Shaping a nanobody against an Ead/Ea22-like protein

The starting design is a 122-residue nanobody that lies against a helical surface of an Ead/Ea22-like family protein from Sinorhizobium sojae. Every structure and outcome here is computed, and none comes from an experiment. Residues are numbered sequentially along each chain, without an antibody numbering scheme.

The target, possibly one domain of the protein: MVTLEEKDAEIERLTQAVALARSTAREELFPEMSSRIKAEREQARRAALLEALTEAEMIGNRYLDSEPDRGHGALDVAHALIAKLEADQC

The starting binder: QVQLVESGGGSAQPGGSLRLSCAVSGSISDDSRIGWFRQAPGKQRELVARISNVNGRTNYADSVKGRFTISRDNGWNTVYLQSNSLKPEDSAVYYCNVLTFDSSGGGLKSYWGQGTQVTVSS

Predicted structure:
């Protein structure tokens, strides 16, 4: 059984991973970097983001049977992050 | 614009099977993820299964592992949920969901279908 502290830590880790992915996208790259390398890095960021969101969904699901309030909260956080990222279309 | 249309819902006896389909219209990115969720009356919506468009990796809720299979027909833009060994607790409205990136702005988009009812008699 995953503890409440472990669930909260995992939610925080996933939240930080999403924030890091957004922060990395803002980092200035060398001007002469090829467009191919830029596109590859952006695709990797997207894949990592979607993987993290999927893991958040799975974590929320895992707790629904044993700790319904916590499972509900974790799933809500995953979907709230999806909604926030959808609204933030930069 | 992406639209999702679910079909294949209906009634089943315990131990029976149903195959749900989600027809995806519009363009979705190669790194998109497609999934099935369900919601029974008075309960929260829960993840049933996800499939990655990029590598085909699947994830299943523990309650359906070994009984449900998510798959995709690449040539037809359709995602399936083969639901075997159905139980009364599988009764719910099943929704298809796509997480994709918009090609024009690169932003994350989440699209939902209208839902299809699955009823397993007790």

The binder's CDR1 and CDR2 follow one helix, from target R46 to E57, while framework residues F37 and L47 meet its continuation. CDR3 touches both this helix and target I82. Each mutant is made from the best design so far and compared with it, and replacements are always in the binder.

Predicted binding with R57Y and L99Y worsens. In CDR2, R57 forms a salt bridge with target E51, and in CDR3, L99 rests against target I82. The mutant cannot be placed reliably, so its contacts are unknown. Lost charge or added bulk could be responsible.

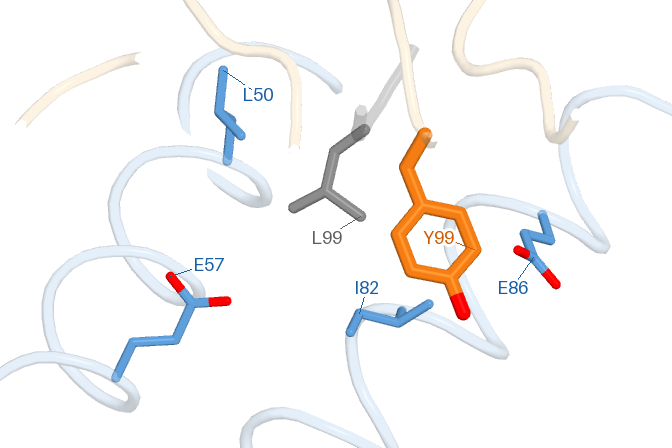
L99Y near target L50, E57, I82 and E86, with the old side chain gray, the new one orange and target residues blue. Here and below, any dashes link polar atoms that lie close in one sampled model; a bond that most other predictions lack is treated as absent in the text.

Following D31N, this binder is predicted to bind more weakly. D31 in CDR1 lies against target R46, and the asparagine version has no dependable pose. Removing a negative charge beside an arginine may be costly in this arrangement.

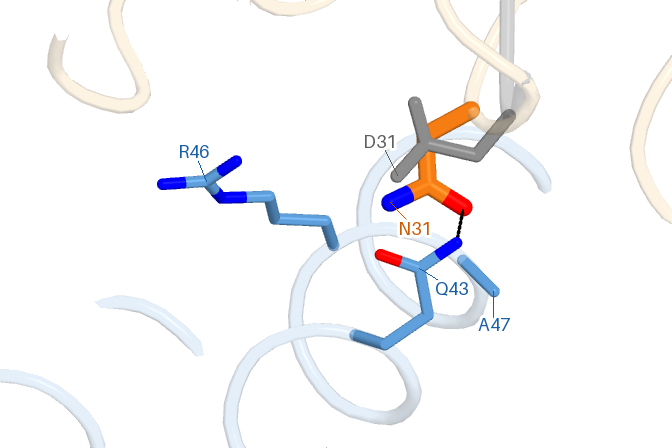
D31N with target Q43, R46 and A47.

The pair R33Y and S110F is likely detrimental to binding. R33 in CDR1 lies along target L50, E51 and T54, hydrogen-bonding to T54, whereas S110 in CDR3 only grazes target I82 and E86. With aromatic rings at both sites the placement is uncertain, and their effects cannot be separated.

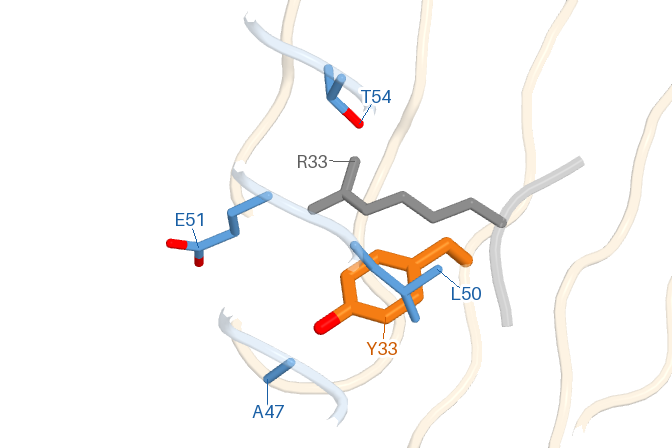
R33Y with target A47, L50, E51 and T54.

Modelled binding with S32T worsens. S32 in CDR1 just brushes target L50, and threonine adds only a methyl group, yet no reliable pose emerges. So faint a contact does not explain the result.

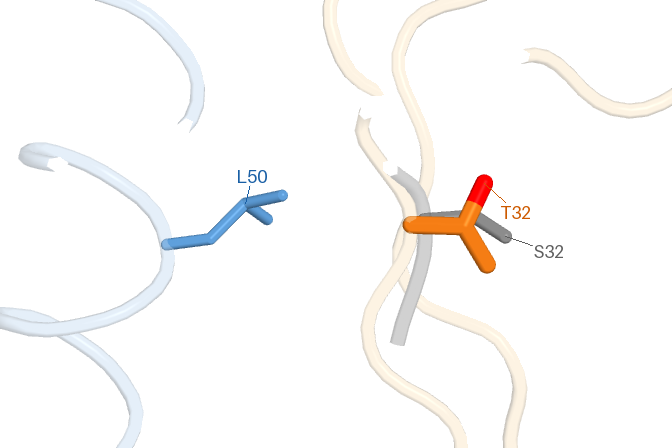
S32T beside target L50.

Following F101Y, the binder is expected to hold the target more weakly. F101 in CDR3 sits against target R46, L49 and L50, and the mutant finds no convincing placement. A hydroxyl may be unwelcome in these largely nonpolar surroundings.

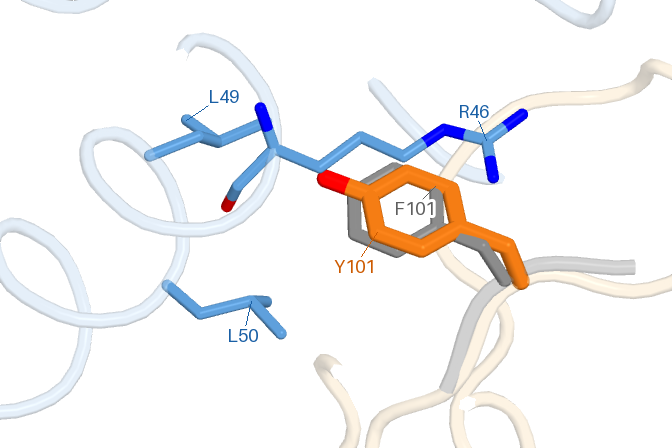
F101Y, laid onto the earlier design's pose, with target R46, L49 and L50.

R33E is likely detrimental to binding. It swaps the arginine that reaches target L50, E51 and T54 for an acid, leaving the pose unresolved. Repulsion from E51 is a plausible cause.

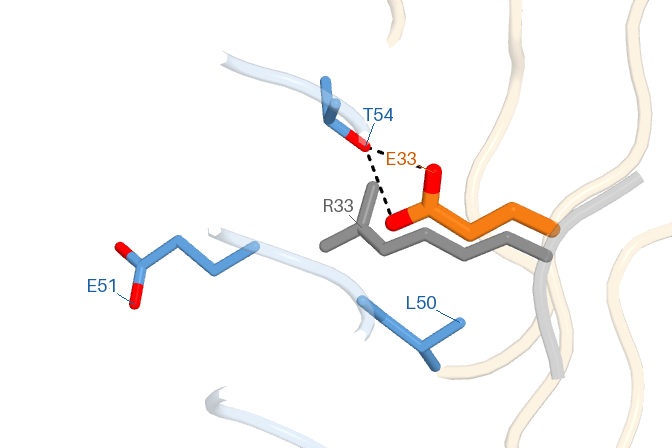
R33E with target L50, E51 and T54.

Predicted binding with R33L and V54F improves greatly. L33 keeps the contact with target L50 but gives up E51 and T54. In CDR2, where V54 has no steady partner, F54 reaches target Q43 and A47. The pose shifts: binder R50 now hydrogen-bonds to target T54, and binder N55 to target E51. Binder F101 trades target L49 and L50 for L85, and binder D31 stops nestling against target R46. Nonpolar side chains probably suit this stretch of helix, though neither replacement can be credited alone. Both are carried forward.

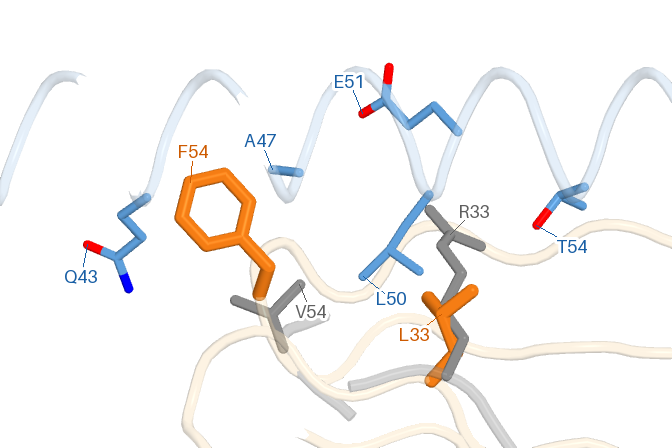
R33L and V54F with target Q43, A47, L50, E51 and T54.

Following D31N and L99R, this binder is predicted to bind more strongly. In the shifted pose, D31 touches target Q43 and forms a salt bridge with target R46. N31 instead hydrogen-bonds to the Q43 backbone and meets A47. L99 only skims target L53, whereas R99 makes a salt bridge with target E57 and lies against I82, a good use of arginine's charged tip and nonpolar stem. Binder F101 also regains target L50. D31N fares worse alone in the starting design, so either the new pose suits it or R99 outweighs its cost. Both replacements stay.

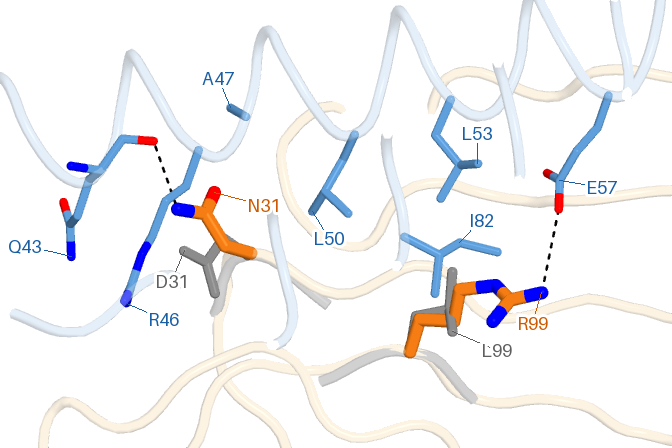
D31N and L99R with target Q43, R46, A47, L50, L53, E57 and I82.

Together, N31Y and L108V are likely very detrimental to binding. N31 holds the backbone of target Q43. L108 in CDR3 rests on target L50 and L85 and shares a backbone hydrogen bond with L85. The mutant has no trustworthy pose, which could reflect crowding by tyrosine, the shorter reach of valine, or both.

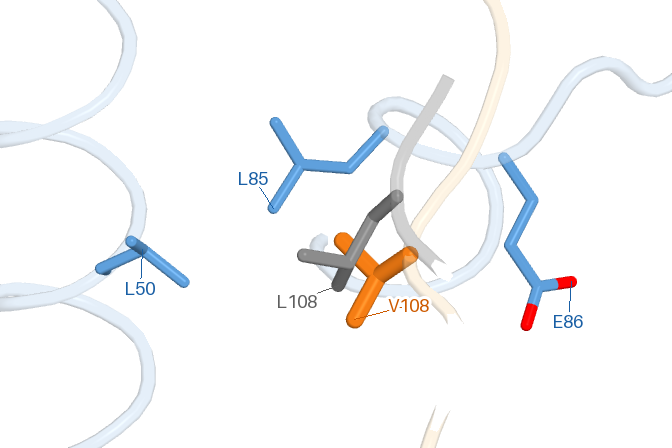
L108V with target L50, L85 and E86.

Computed binding with N55L and L108I worsens sharply. Leucine cannot supply the hydrogen bond from N55 to target E51, and isoleucine moves the branch point of the side chain that meets target L50 and L85. Either could account for the uncertain placement.

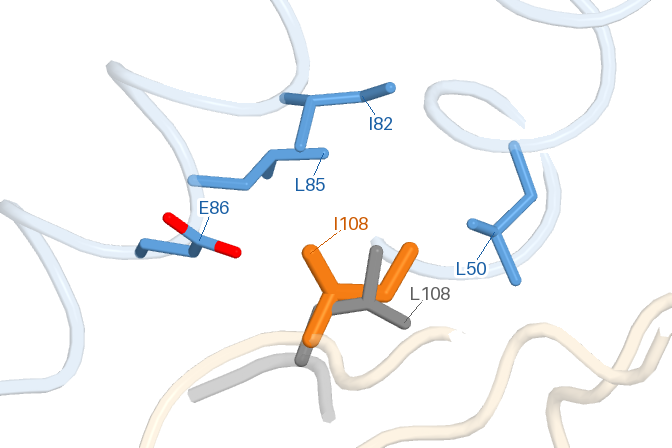
L108I with target L50, I82, L85 and E86.

Following L33Y and S104L, the binder is expected to bind more weakly. Y33 keeps target L50 and adds a hydrogen bond to the backbone of target E51, while position 104 in CDR3 has no steady contact before or after. Binder F37 gains target E57, and binder R99 gains target L53. However, binder N31 leaves target A47, binder R50 loses its salt bridge to target E57, and binder N55 loses its bond to target E51. The larger ring may disturb its neighbours at a cost greater than its new bond repays.

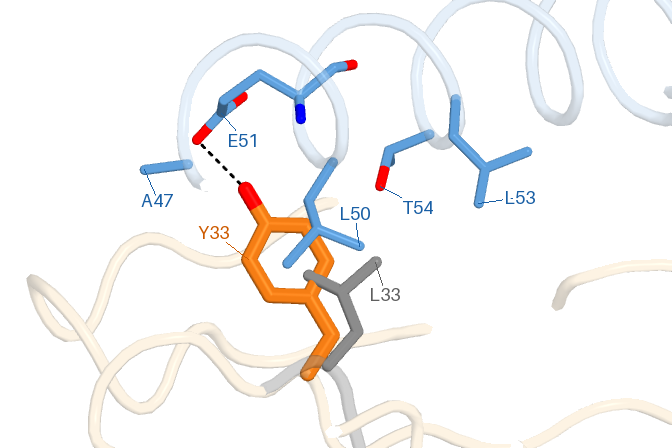
L33Y with target A47, L50, E51, L53 and T54.

The CDR2 pair R50S and R57Y is likely detrimental to binding. R50 lies against target T54, hydrogen-bonds to it and forms a salt bridge with target E57, but serine scarcely reaches T54. Y57 gives up the salt bridge to target E51 and finds no lasting partner. Binder N55 also loses E51, although binder R99 gains target L53. This acidic stretch seems to favor long, positive side chains.

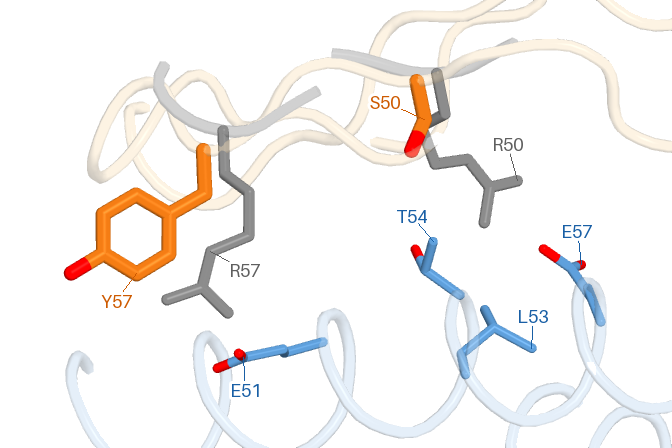
R50S and R57Y with target E51, L53, T54 and E57.

Predicted binding with L33Y and R99L worsens greatly. Tyrosine again displaces the leucine on target L50, and the arginine spanning target E57 and I82 is removed. No credible pose remains. The earlier Y33 mutant keeps a pose, so losing R99 probably adds to the damage, although leucine at 99 is tolerated alongside L33.

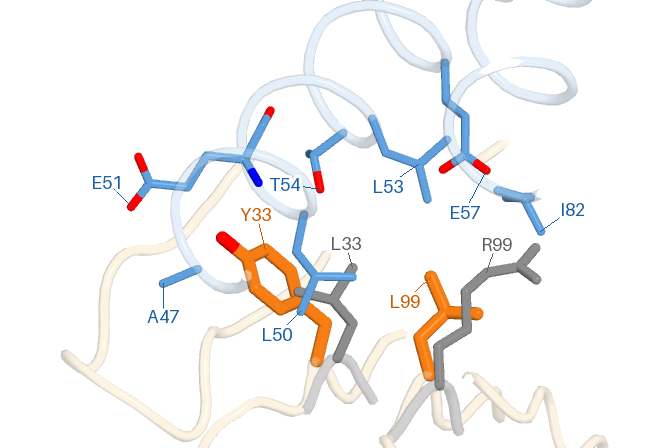
L33Y and R99L with target A47, L50, E51, L53, T54, E57 and I82.

Following G105L and L108D, this binder is predicted to bind far more weakly. G105 in CDR3 makes a backbone hydrogen bond with target C90, and L108 covers target L50 and L85. The mutant cannot be positioned with confidence. Leucine may restrict a loop that needs glycine's flexibility, and aspartate would bring charge to a nonpolar patch.

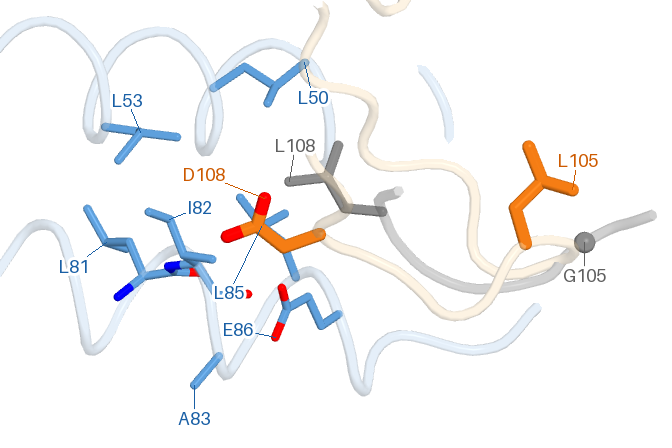
G105L and L108D, laid onto the earlier design's pose, with target residues including L50, L53, I82 and L85.

N31Q is likely beneficial for binding. Glutamine keeps the hydrogen bond to the backbone of target Q43 and now leans on Q43 instead of A47. Binder F54 also gains target L50 and E51. The extra methylene may preserve the bond while letting the nearby ring settle onto the helix. Q31 is carried forward.

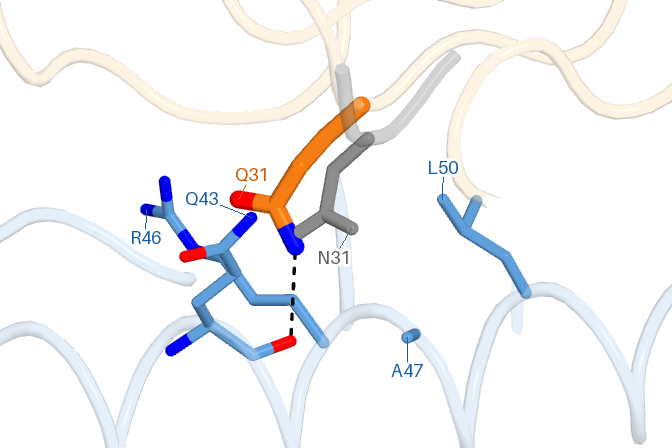
N31Q with target Q43, R46, A47 and L50.

Modelled binding with F54Y and F101E worsens sharply. F54 covers target A47, L50 and E51, and F101 covers target R46, L50 and L85. Both replacements make these rings' positions more polar, and the pose becomes unreliable. Glutamate beside leucines is the more drastic change, but its effect is not isolated.

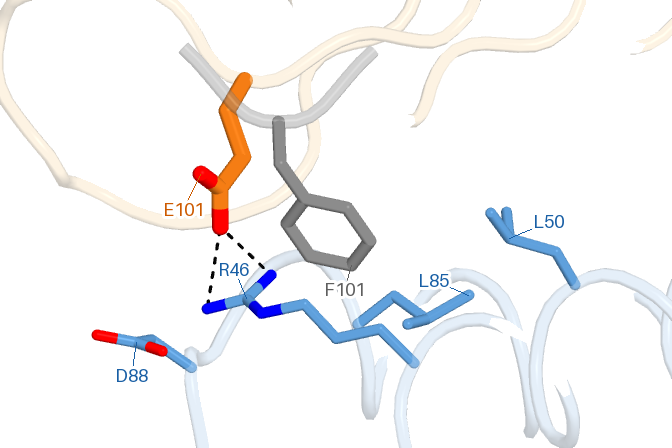
F101E with target R46, L50, L85 and D88.

Following L108V, the binder is expected to bind far more weakly. The leucine fits against target L50 and L85, and with valine no dependable pose is found. This replacement is therefore damaging even alone. Since the isoleucine and aspartate mutants also fare poorly, leucine's length and shape probably matter as well as its nonpolar character.

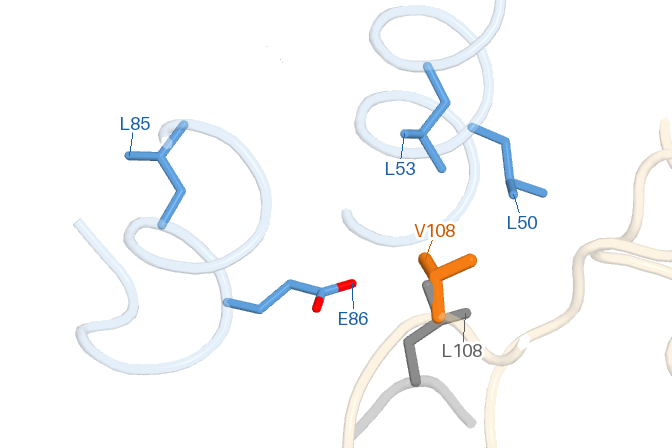
L108V with target L50, L53, L85 and E86.

The best design overall is the N31Q mutant, which differs from the start by D31Q, R33L, V54F and L99R. Its predicted binding is far better, and its interface is modelled with confidence.

The final binder: QVQLVESGGGSAQPGGSLRLSCAVSGSISDQSLIGWFRQAPGKQRELVARISNFNGRTNYADSVKGRFTISRDNGWNTVYLQSNSLKPEDSAVYYCNVRTFDSSGGGLKSYWGQGTQVTVSS

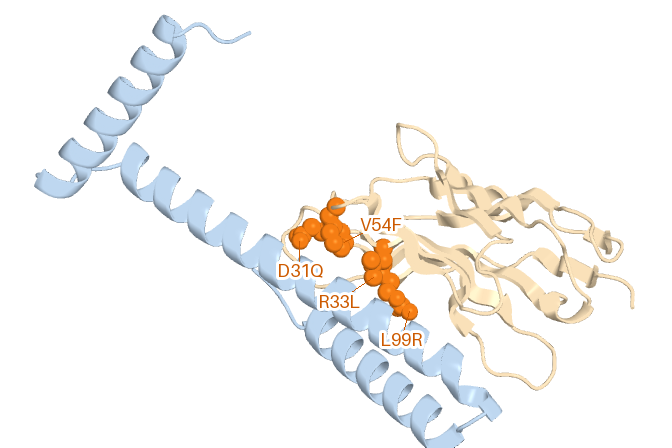
The whole final complex, with the target pale blue, the binder pale orange and the side chains that differ from the start as orange spheres.

The predictions favor a nonpolar core around target L50 and L85, supplied by binder L33, F54, F101 and L108. Around it they favor polar partners: binder Q31 for the backbone of target Q43, binder N55 for target E51, binder R50 for target T54 and E57, and binder R99 for target E57 and I82. Binder G105 and L108 fasten CDR3 through backbone hydrogen bonds to target C90 and L85. The framework adds contacts that no mutant tests, including binder L47 against target E57 and M58, and salt bridges from binder K43 to target D65 and binder D62 to target R62.

The clearest things to avoid, each predicted to be harmful alone in the design where it is tried, are valine at binder position 108, glutamate at 33, tyrosine at 101 and threonine at 32. Paired replacements also argue, less directly, against tyrosine at 33, acids in the nonpolar core, and removing the arginines that face the target's glutamates.